User: What chemical problem does a binder face on this response regulator from the Bacteroidota/Chlorobiota group?

Advisor: The site mixes oily side chains, charged ones and exposed backbone. A binder must cover the oily parts while replacing the hydrogen bonds that polar groups lose when water is displaced. All structures and effects here are computed predictions, with no experiment behind them.

User: Here is the target: MSKAKILIVEDDNMLCTVFEMFLEELGYEHCGTVASGEDALTHLENKQPNLILMDIHLKGKIDGIETAKLILEKYNIPIIYISGDSDVNTAIRAVLKNTYGFMTKPVYKDSLELNIEFALHKHNLINN

And the starting minibinder: QAEKMLLKALRKLLKALKSGKITKEDAKEFLEEIKELKDTDDIEFENLKSTAEFLIEDFLENN

The two are predicted to dock like this:
Amino acid sequence: MSKAKILIVEDDNMLCTVFEMFLEELGYEHCGTVASGEDALTHLENKQPNLILMDIHLKGKIDGIETAKLILEKYNIPIIYISGDSDVNTAIRAVLKNTYGFMTKPVYKDSLELNIEFALHKHNLINN
Amino acid sequence: QAEKMLLKALRKLLKALKSGKITKEDAKEFLEEIKELKDTDDIEFENLKSTAEFLIEDFLENN
């Protein structure tokens, strides 16, 4: 069984470093780290992960929610959303229910593992 | 407080799933424990709870 490949979509360099360290410690494969929705879409044209960690708040023309919508129109990849508390209003909360996962900052290693594993298990059951 | 209890139950479930040594009785106990927990307003925990219920119910249906 190969390691699950994880793409990180996050524009905070310190948080990217923390996520990359957590993935290494947990035994996942780091597929890549990109800082915008546009770069995430370009990445997927070349290399597809098994799961995406998606910050809702991204620099660039499209945010994490719109980025995820565009990804899911073309790819079947589970997406876990990450947000700071101030970025999630009632309308966004409604969108985030019934997804493969959601975490608020700060993200802890144990919580990241739980969310990734449950998302991967659920995705596997639905598609196999 | 409910969130802490949910996380504890979910970590137990994850360990059991990874071991491959889960029984129908274990699965029913996990499901009952999770369903007895009060709903939270926290999206993270509600998504985890819903996913856990899905995984356990699928196991019970196919075993």

How do they meet?

Advisor: The binder's first and third helices lie against a target helix bearing Leu114, Phe118 and Leu125. The third also reaches the target's strand at Phe102 and loop at Thr99. Below, positions up to 63 are the binder's, and higher ones are the target's.

User: What happens with aspartate 42 to glutamate, leucine 48 to threonine and threonine 51 to tryptophan?

Advisor: The predicted effect is strongly negative, and no reliable pose emerges. Leu48 originally rests on the target's Leu114, Asn115 and Phe118. Threonine may cover too little there, or tryptophan may crowd the neighboring Phe118 and Lys122. Loop residue Asp42 has no lasting contact to lose.

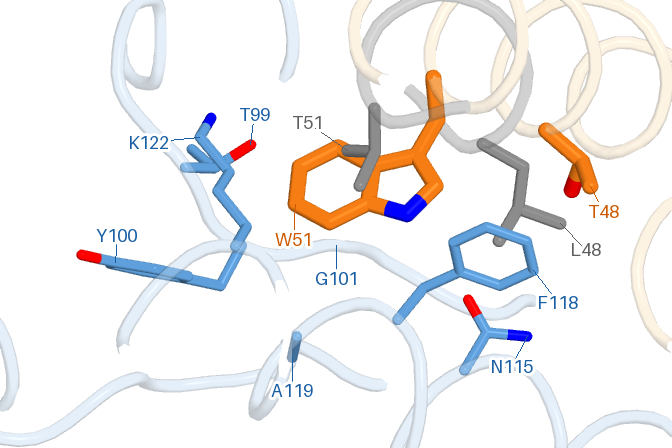
Threonine 51 to tryptophan and leucine 48 to threonine near Asn115, Phe118 and Lys122, with old side chains gray, new ones orange and target residues blue. Only one of the repeated predictions is pictured each time, with dashes for its possible hydrogen bonds; the description keeps to bonds found in a majority of the models.

User: And leucine 13 to valine with threonine 51 to asparagine?

Advisor: This pair is predicted to stabilize the complex and becomes the running best. Val13, in the first helix, keeps leucine's contact with Phe118. Where threonine only touches Phe118 and Lys122, Asn51 hydrogen-bonds to Lys122 and the backbone of Thr99 and Tyr100. Its amide plausibly suits that exposed backbone, though the swaps are not separated.

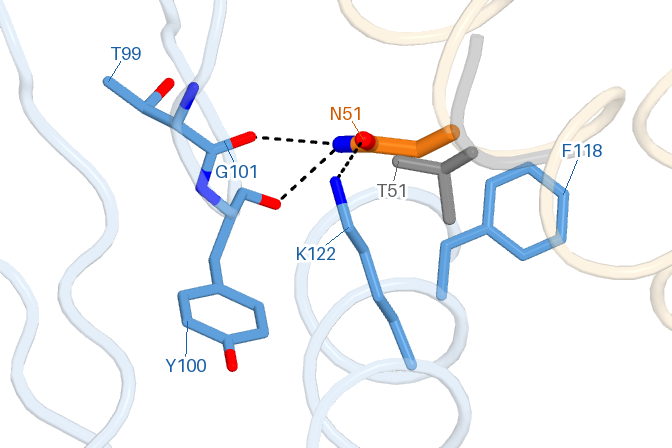
Threonine 51 to asparagine beside the target's Thr99, Tyr100 and Lys122.

User: What about lysine 35 to arginine, phenylalanine 54 to tryptophan and asparagine 62 to arginine?

Advisor: The trial is computed to be favorable, so all three carry forward. Trp54 meets the same Lys122, Leu125 and Ile126 as phenylalanine, perhaps covering them better with its larger ring. Arg62, at the third helix's end, adds a hydrogen bond to Leu125's backbone. Position 35 has no steady target contact either way.

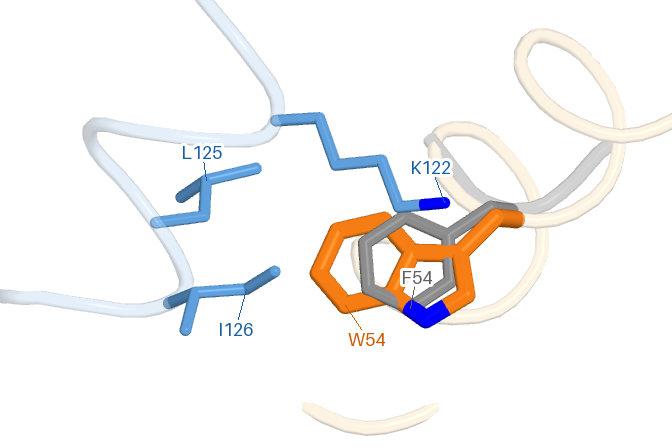
Phenylalanine 54 to tryptophan with the target's Lys122, Leu125 and Ile126.

User: Glutamate 44 to tyrosine and leucine 48 to phenylalanine?

Advisor: They are predicted to destabilize the complex greatly. Tyr44 still lies on the strand's Phe102 and Met103 but lacks glutamate's hydrogen bonds to Thr104. Phe48 loses contact with Phe118, suggesting that a rigid ring fits poorly where leucine sits.

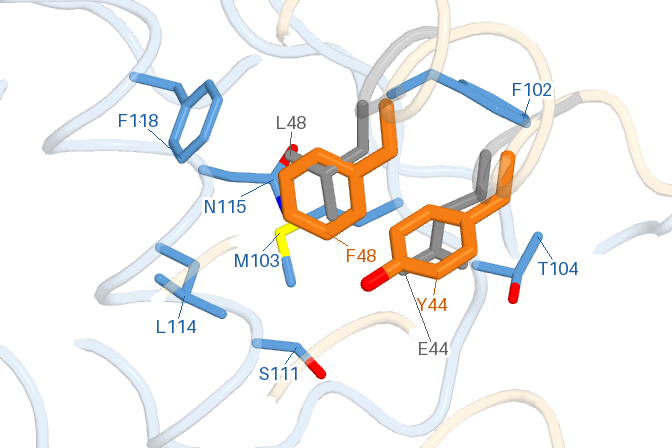
Glutamate 44 to tyrosine and leucine 48 to phenylalanine near Thr104, Leu114 and Phe118.

User: How do leucine 14 to alanine and tryptophan 54 to phenylalanine fare?

Advisor: Their predicted effect is negative. Ala14, in the first helix, touches Phe118 but gives up leucine's contacts with Glu113, Leu114 and Glu117. Phe54 retains only Lys122, and the binder's Arg11 and Arg62 lose polar contacts. Both smaller side chains probably leave surface uncovered.

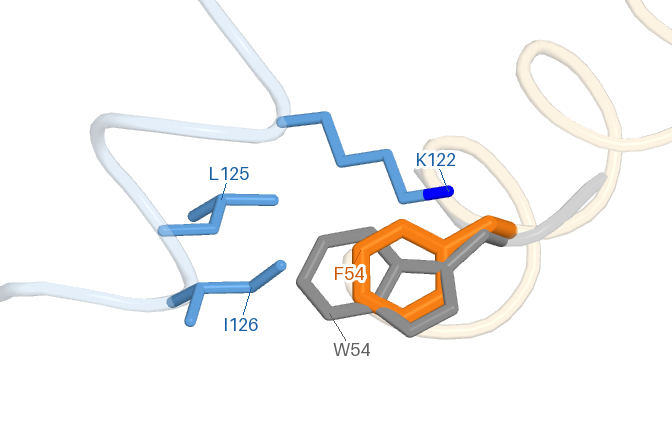
Tryptophan 54 to phenylalanine beside Lys122, Leu125 and Ile126.

User: What of leucine 48 to arginine with leucine 55 to lysine?

Advisor: These are computed to be highly unfavorable, with no dependable placement of the binder. Both leucines press on Phe118, and Leu55 also meets His121 and Lys122. Burying positive charges there would likely cost hydration with little in return.

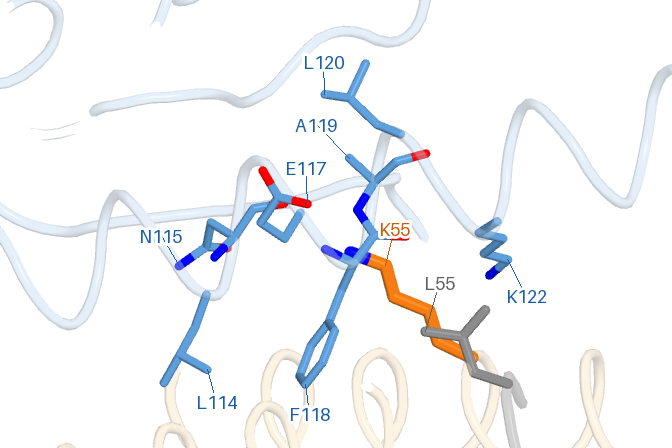
Leucine 55 to lysine, laid onto the earlier design's pose, near Phe118 and Lys122.

User: And leucine 55 to isoleucine with isoleucine 56 to leucine?

Advisor: The predicted effect is positive, making this the running best. Ile55 keeps Phe118, His121 and Lys122 and adds Leu125, which the binder's Asp58 now touches too. Different branching may give a closer fit with the same oily chemistry. Position 56 makes no steady target contact, though it could act indirectly.

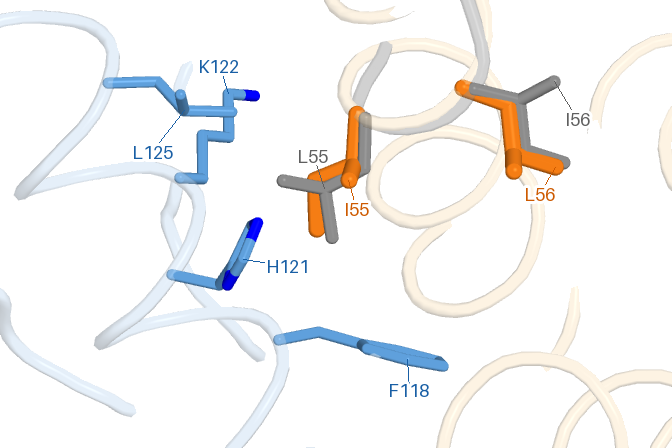
Leucine 55 to isoleucine and isoleucine 56 to leucine, with Phe118, His121 and Leu125.

User: Isoleucine 43 to methionine and arginine 62 to phenylalanine?

Advisor: Together they are predicted to destabilize the complex. At the third helix's start, Met43 leaves Phe102 for Asn89 and Arg93, more polar company for an oily chain. Phe62 cannot donate arginine's hydrogen bond to Leu125 and finds no steady replacement contact.

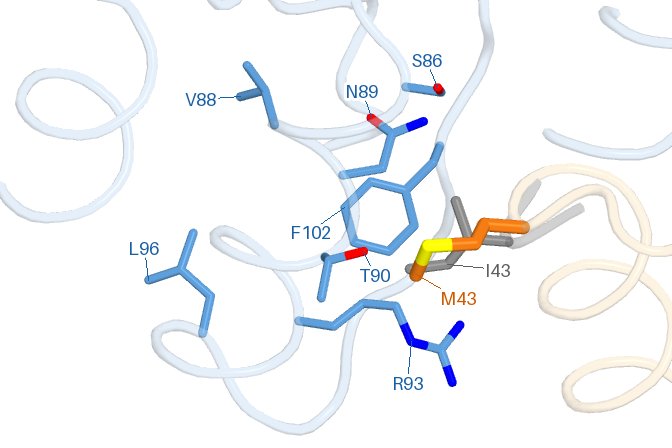
Isoleucine 43 to methionine near Asn89, Arg93 and Phe102.

User: What comes of glutamate 44 to phenylalanine and isoleucine 55 to phenylalanine?

Advisor: A large negative effect is predicted. Phe44 lies along the strand but, like tyrosine, makes no hydrogen bonds to Thr104. Phe55 keeps His121 and Leu125 while losing Phe118 and Lys122. Extra oily bulk apparently cannot replace matched polarity and shape.

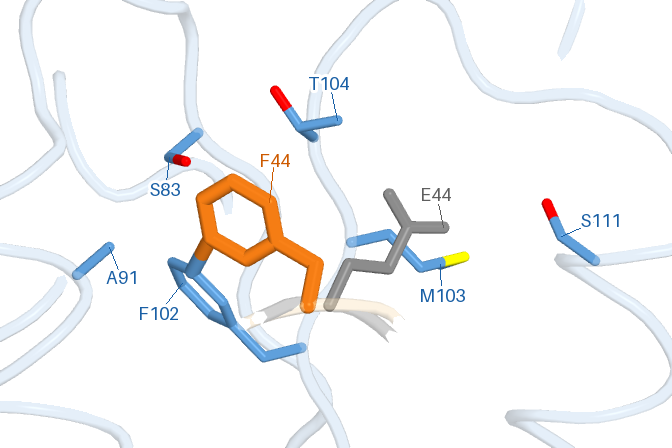
Glutamate 44 to phenylalanine beside Phe102, Met103 and Thr104.

User: How about leucine 17 to glutamate and tryptophan 54 to glutamine?

Advisor: This trial is computed to be very unfavorable. In the first helix, Leu17 rests on Phe118, whereas glutamate only grazes His121. Gln54 keeps Lys122 but loses Leu125 and Ile126. Two oily contacts give way to polar groups, which probably explains the drop.

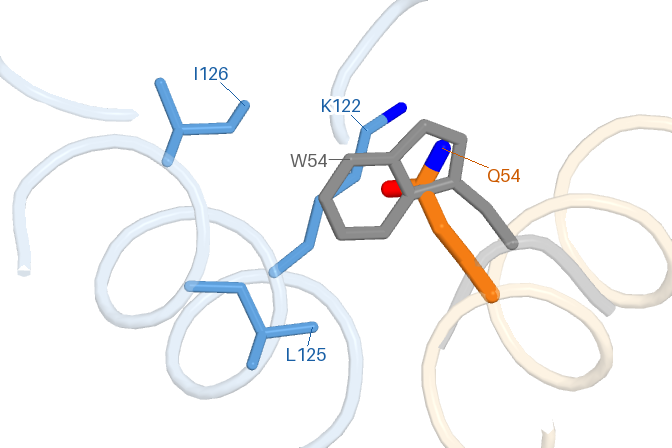
Tryptophan 54 to glutamine with Lys122, Leu125 and Ile126.

User: Leucine 10 to tyrosine and leucine 14 to alanine?

Advisor: The pair's predicted effect is negative. Tyr10 preserves the first helix's contacts with Leu114 and Phe118, but Ala14 only brushes them, and Glu44 loses its bonds to Thr104. Both trials containing Ala14 fall behind, hinting that this position needs leucine's reach.

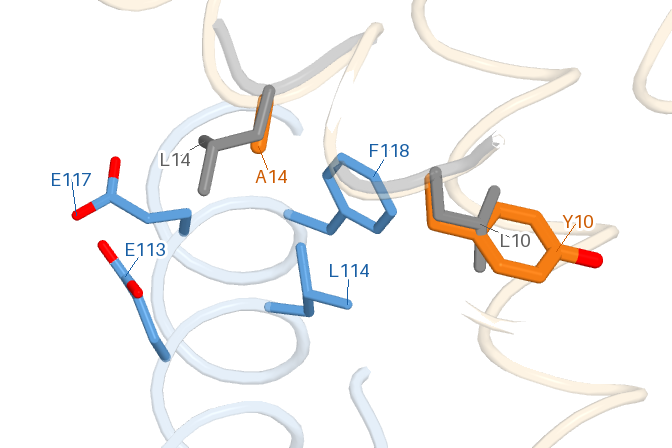
Leucine 14 to alanine and leucine 10 to tyrosine near Leu114, Glu117 and Phe118.

User: What about leucine 17 to lysine and asparagine 51 to serine?

Advisor: These swaps are predicted to destabilize the complex severely. Lys17 trades Phe118 for His121, so neither charge tried here keeps the aromatic contact. Ser51 loses asparagine's hydrogen bonds to Thr99, Tyr100 and Lys122, presumably being too short to bridge them.

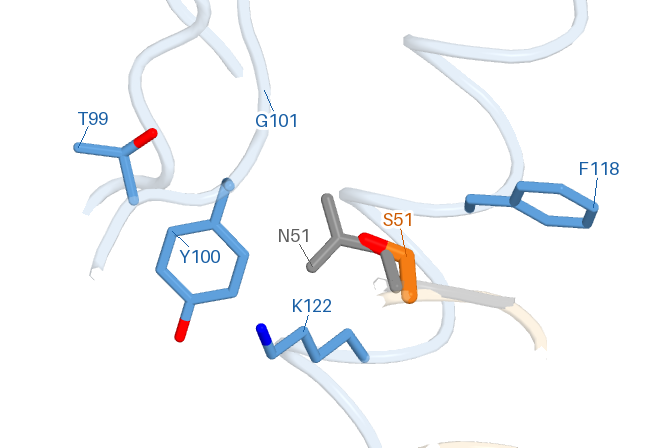
Asparagine 51 to serine near Thr99, Tyr100 and Lys122.

User: And leucine 7 to phenylalanine with arginine 11 to glutamine?

Advisor: The predicted effect is roughly neutral, and the running best stands. Gln11 still touches Leu114 but drops arginine's salt bridges to Asp110 and Glu113. Phe7 settles against Asp110, Ser111 and Leu114, where leucine makes little contact. The swaps may offset each other, or these bridges may contribute little.

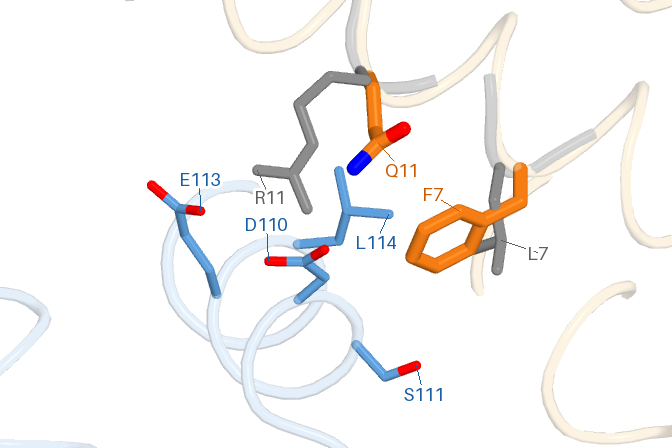
Arginine 11 to glutamine and leucine 7 to phenylalanine beside Asp110, Glu113 and Leu114.

User: Leucine 10 to glutamine and leucine 48 to histidine?

Advisor: They are computed to be strongly unfavorable and yield no trustworthy pose. Both leucines cover Leu114 and Phe118, from different binder helices. Polar replacements would likely find few hydrogen-bond partners on that patch.

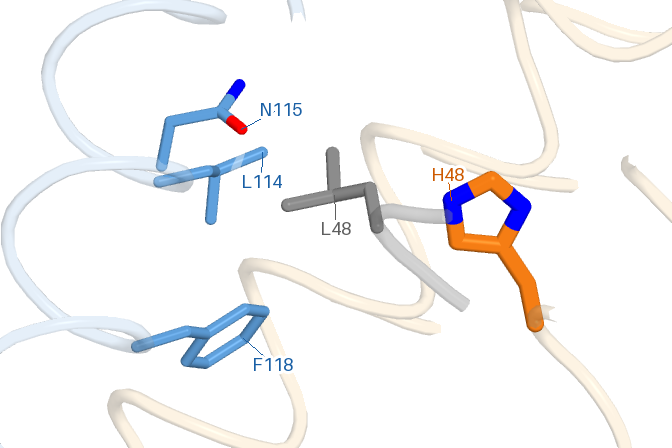
Leucine 48 to histidine, laid onto the earlier design's pose, near Leu114, Asn115 and Phe118.

User: What happens with lysine 18 to aspartate and tryptophan 54 to glutamate?

Advisor: The predicted effect is negative. Asp18, in the first helix, gains a hydrogen bond to His121 but loses lysine's salt bridge to Glu113 and sits near the like-charged Glu117. Glu54 pairs with Lys122 yet abandons Leu125 and Ile126. The new polar contacts seem insufficient to offset those losses.

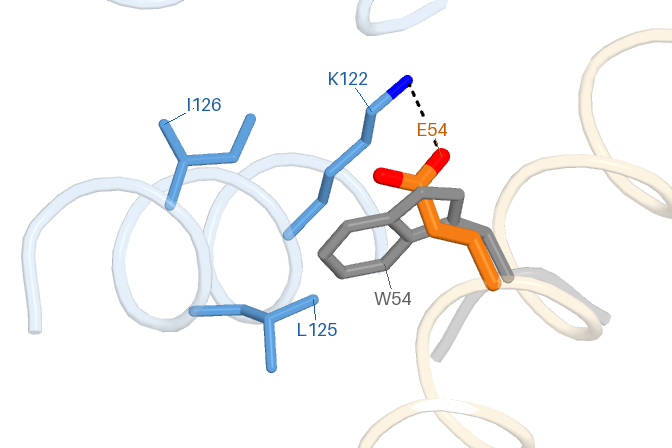
Tryptophan 54 to glutamate beside Lys122, Leu125 and Ile126.

User: And alanine 9 to isoleucine with arginine 11 to lysine?

Advisor: Predicted stability is essentially unchanged, so neither is kept. Position 9 has no steady target contact before or after. Lys11 retains Leu114 and the Asp110 salt bridge while losing the one to Glu113, again suggesting a tolerant position.

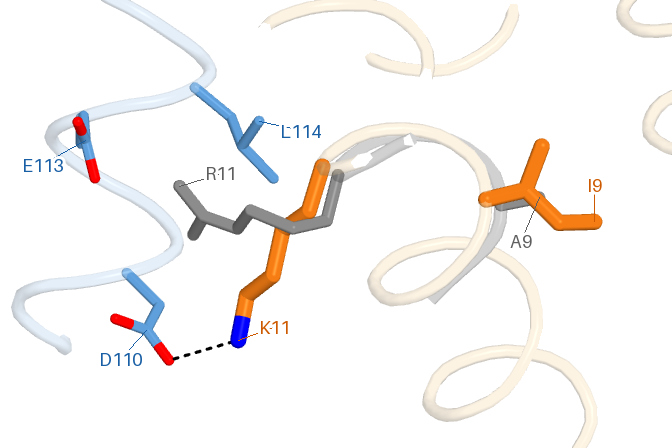
Arginine 11 to lysine and alanine 9 to isoleucine, with Asp110, Glu113 and Leu114.

User: Which design comes out best overall?

Advisor: The one from the seventh trial, carrying Val13, Arg35, Asn51, Trp54, Ile55, Leu56 and Arg62. It is predicted to be far more favorable than the start, with a confidently modelled interface.

Its sequence is: QAEKMLLKALRKVLKALKSGKITKEDAKEFLEEIRELKDTDDIEFENLKSNAEWILEDFLERN

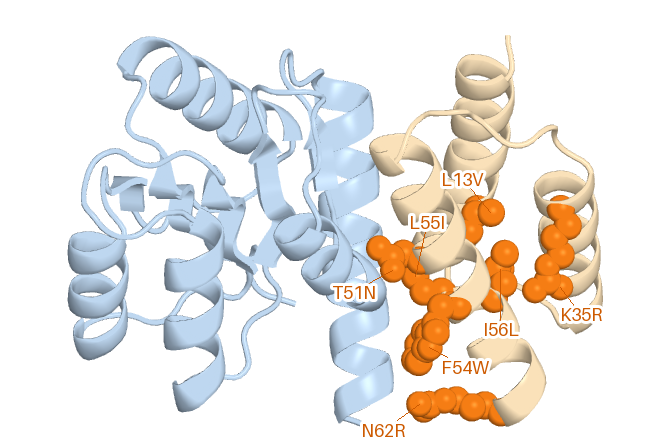
The whole final complex, with the target pale blue, the binder pale orange and side chains that differ from the start as orange spheres.

User: So what does this target want from a binder?

Advisor: The predictions favor oily side chains around the target's Leu114 and Phe118: binder leucines at 10, 14, 17 and 48, and isoleucine at 55. Every trial replacing Leu48 fares much worse. They also favor Trp54 across Leu125 and Ile126, and Ile43 against Phe102.

Around that core, they favor hydrogen bonding from Glu44 to Thr104, Asn51 to the loop backbone and Arg62 to Leu125, with Lys18 facing the target's glutamates. Position 11 appears more forgiving.

Since the swaps come in groups, each preference is an inference. The pattern argues against charged or polar groups on the oily patch, rings at 44, 48 or 55, and smaller side chains at 14, 51 or 54.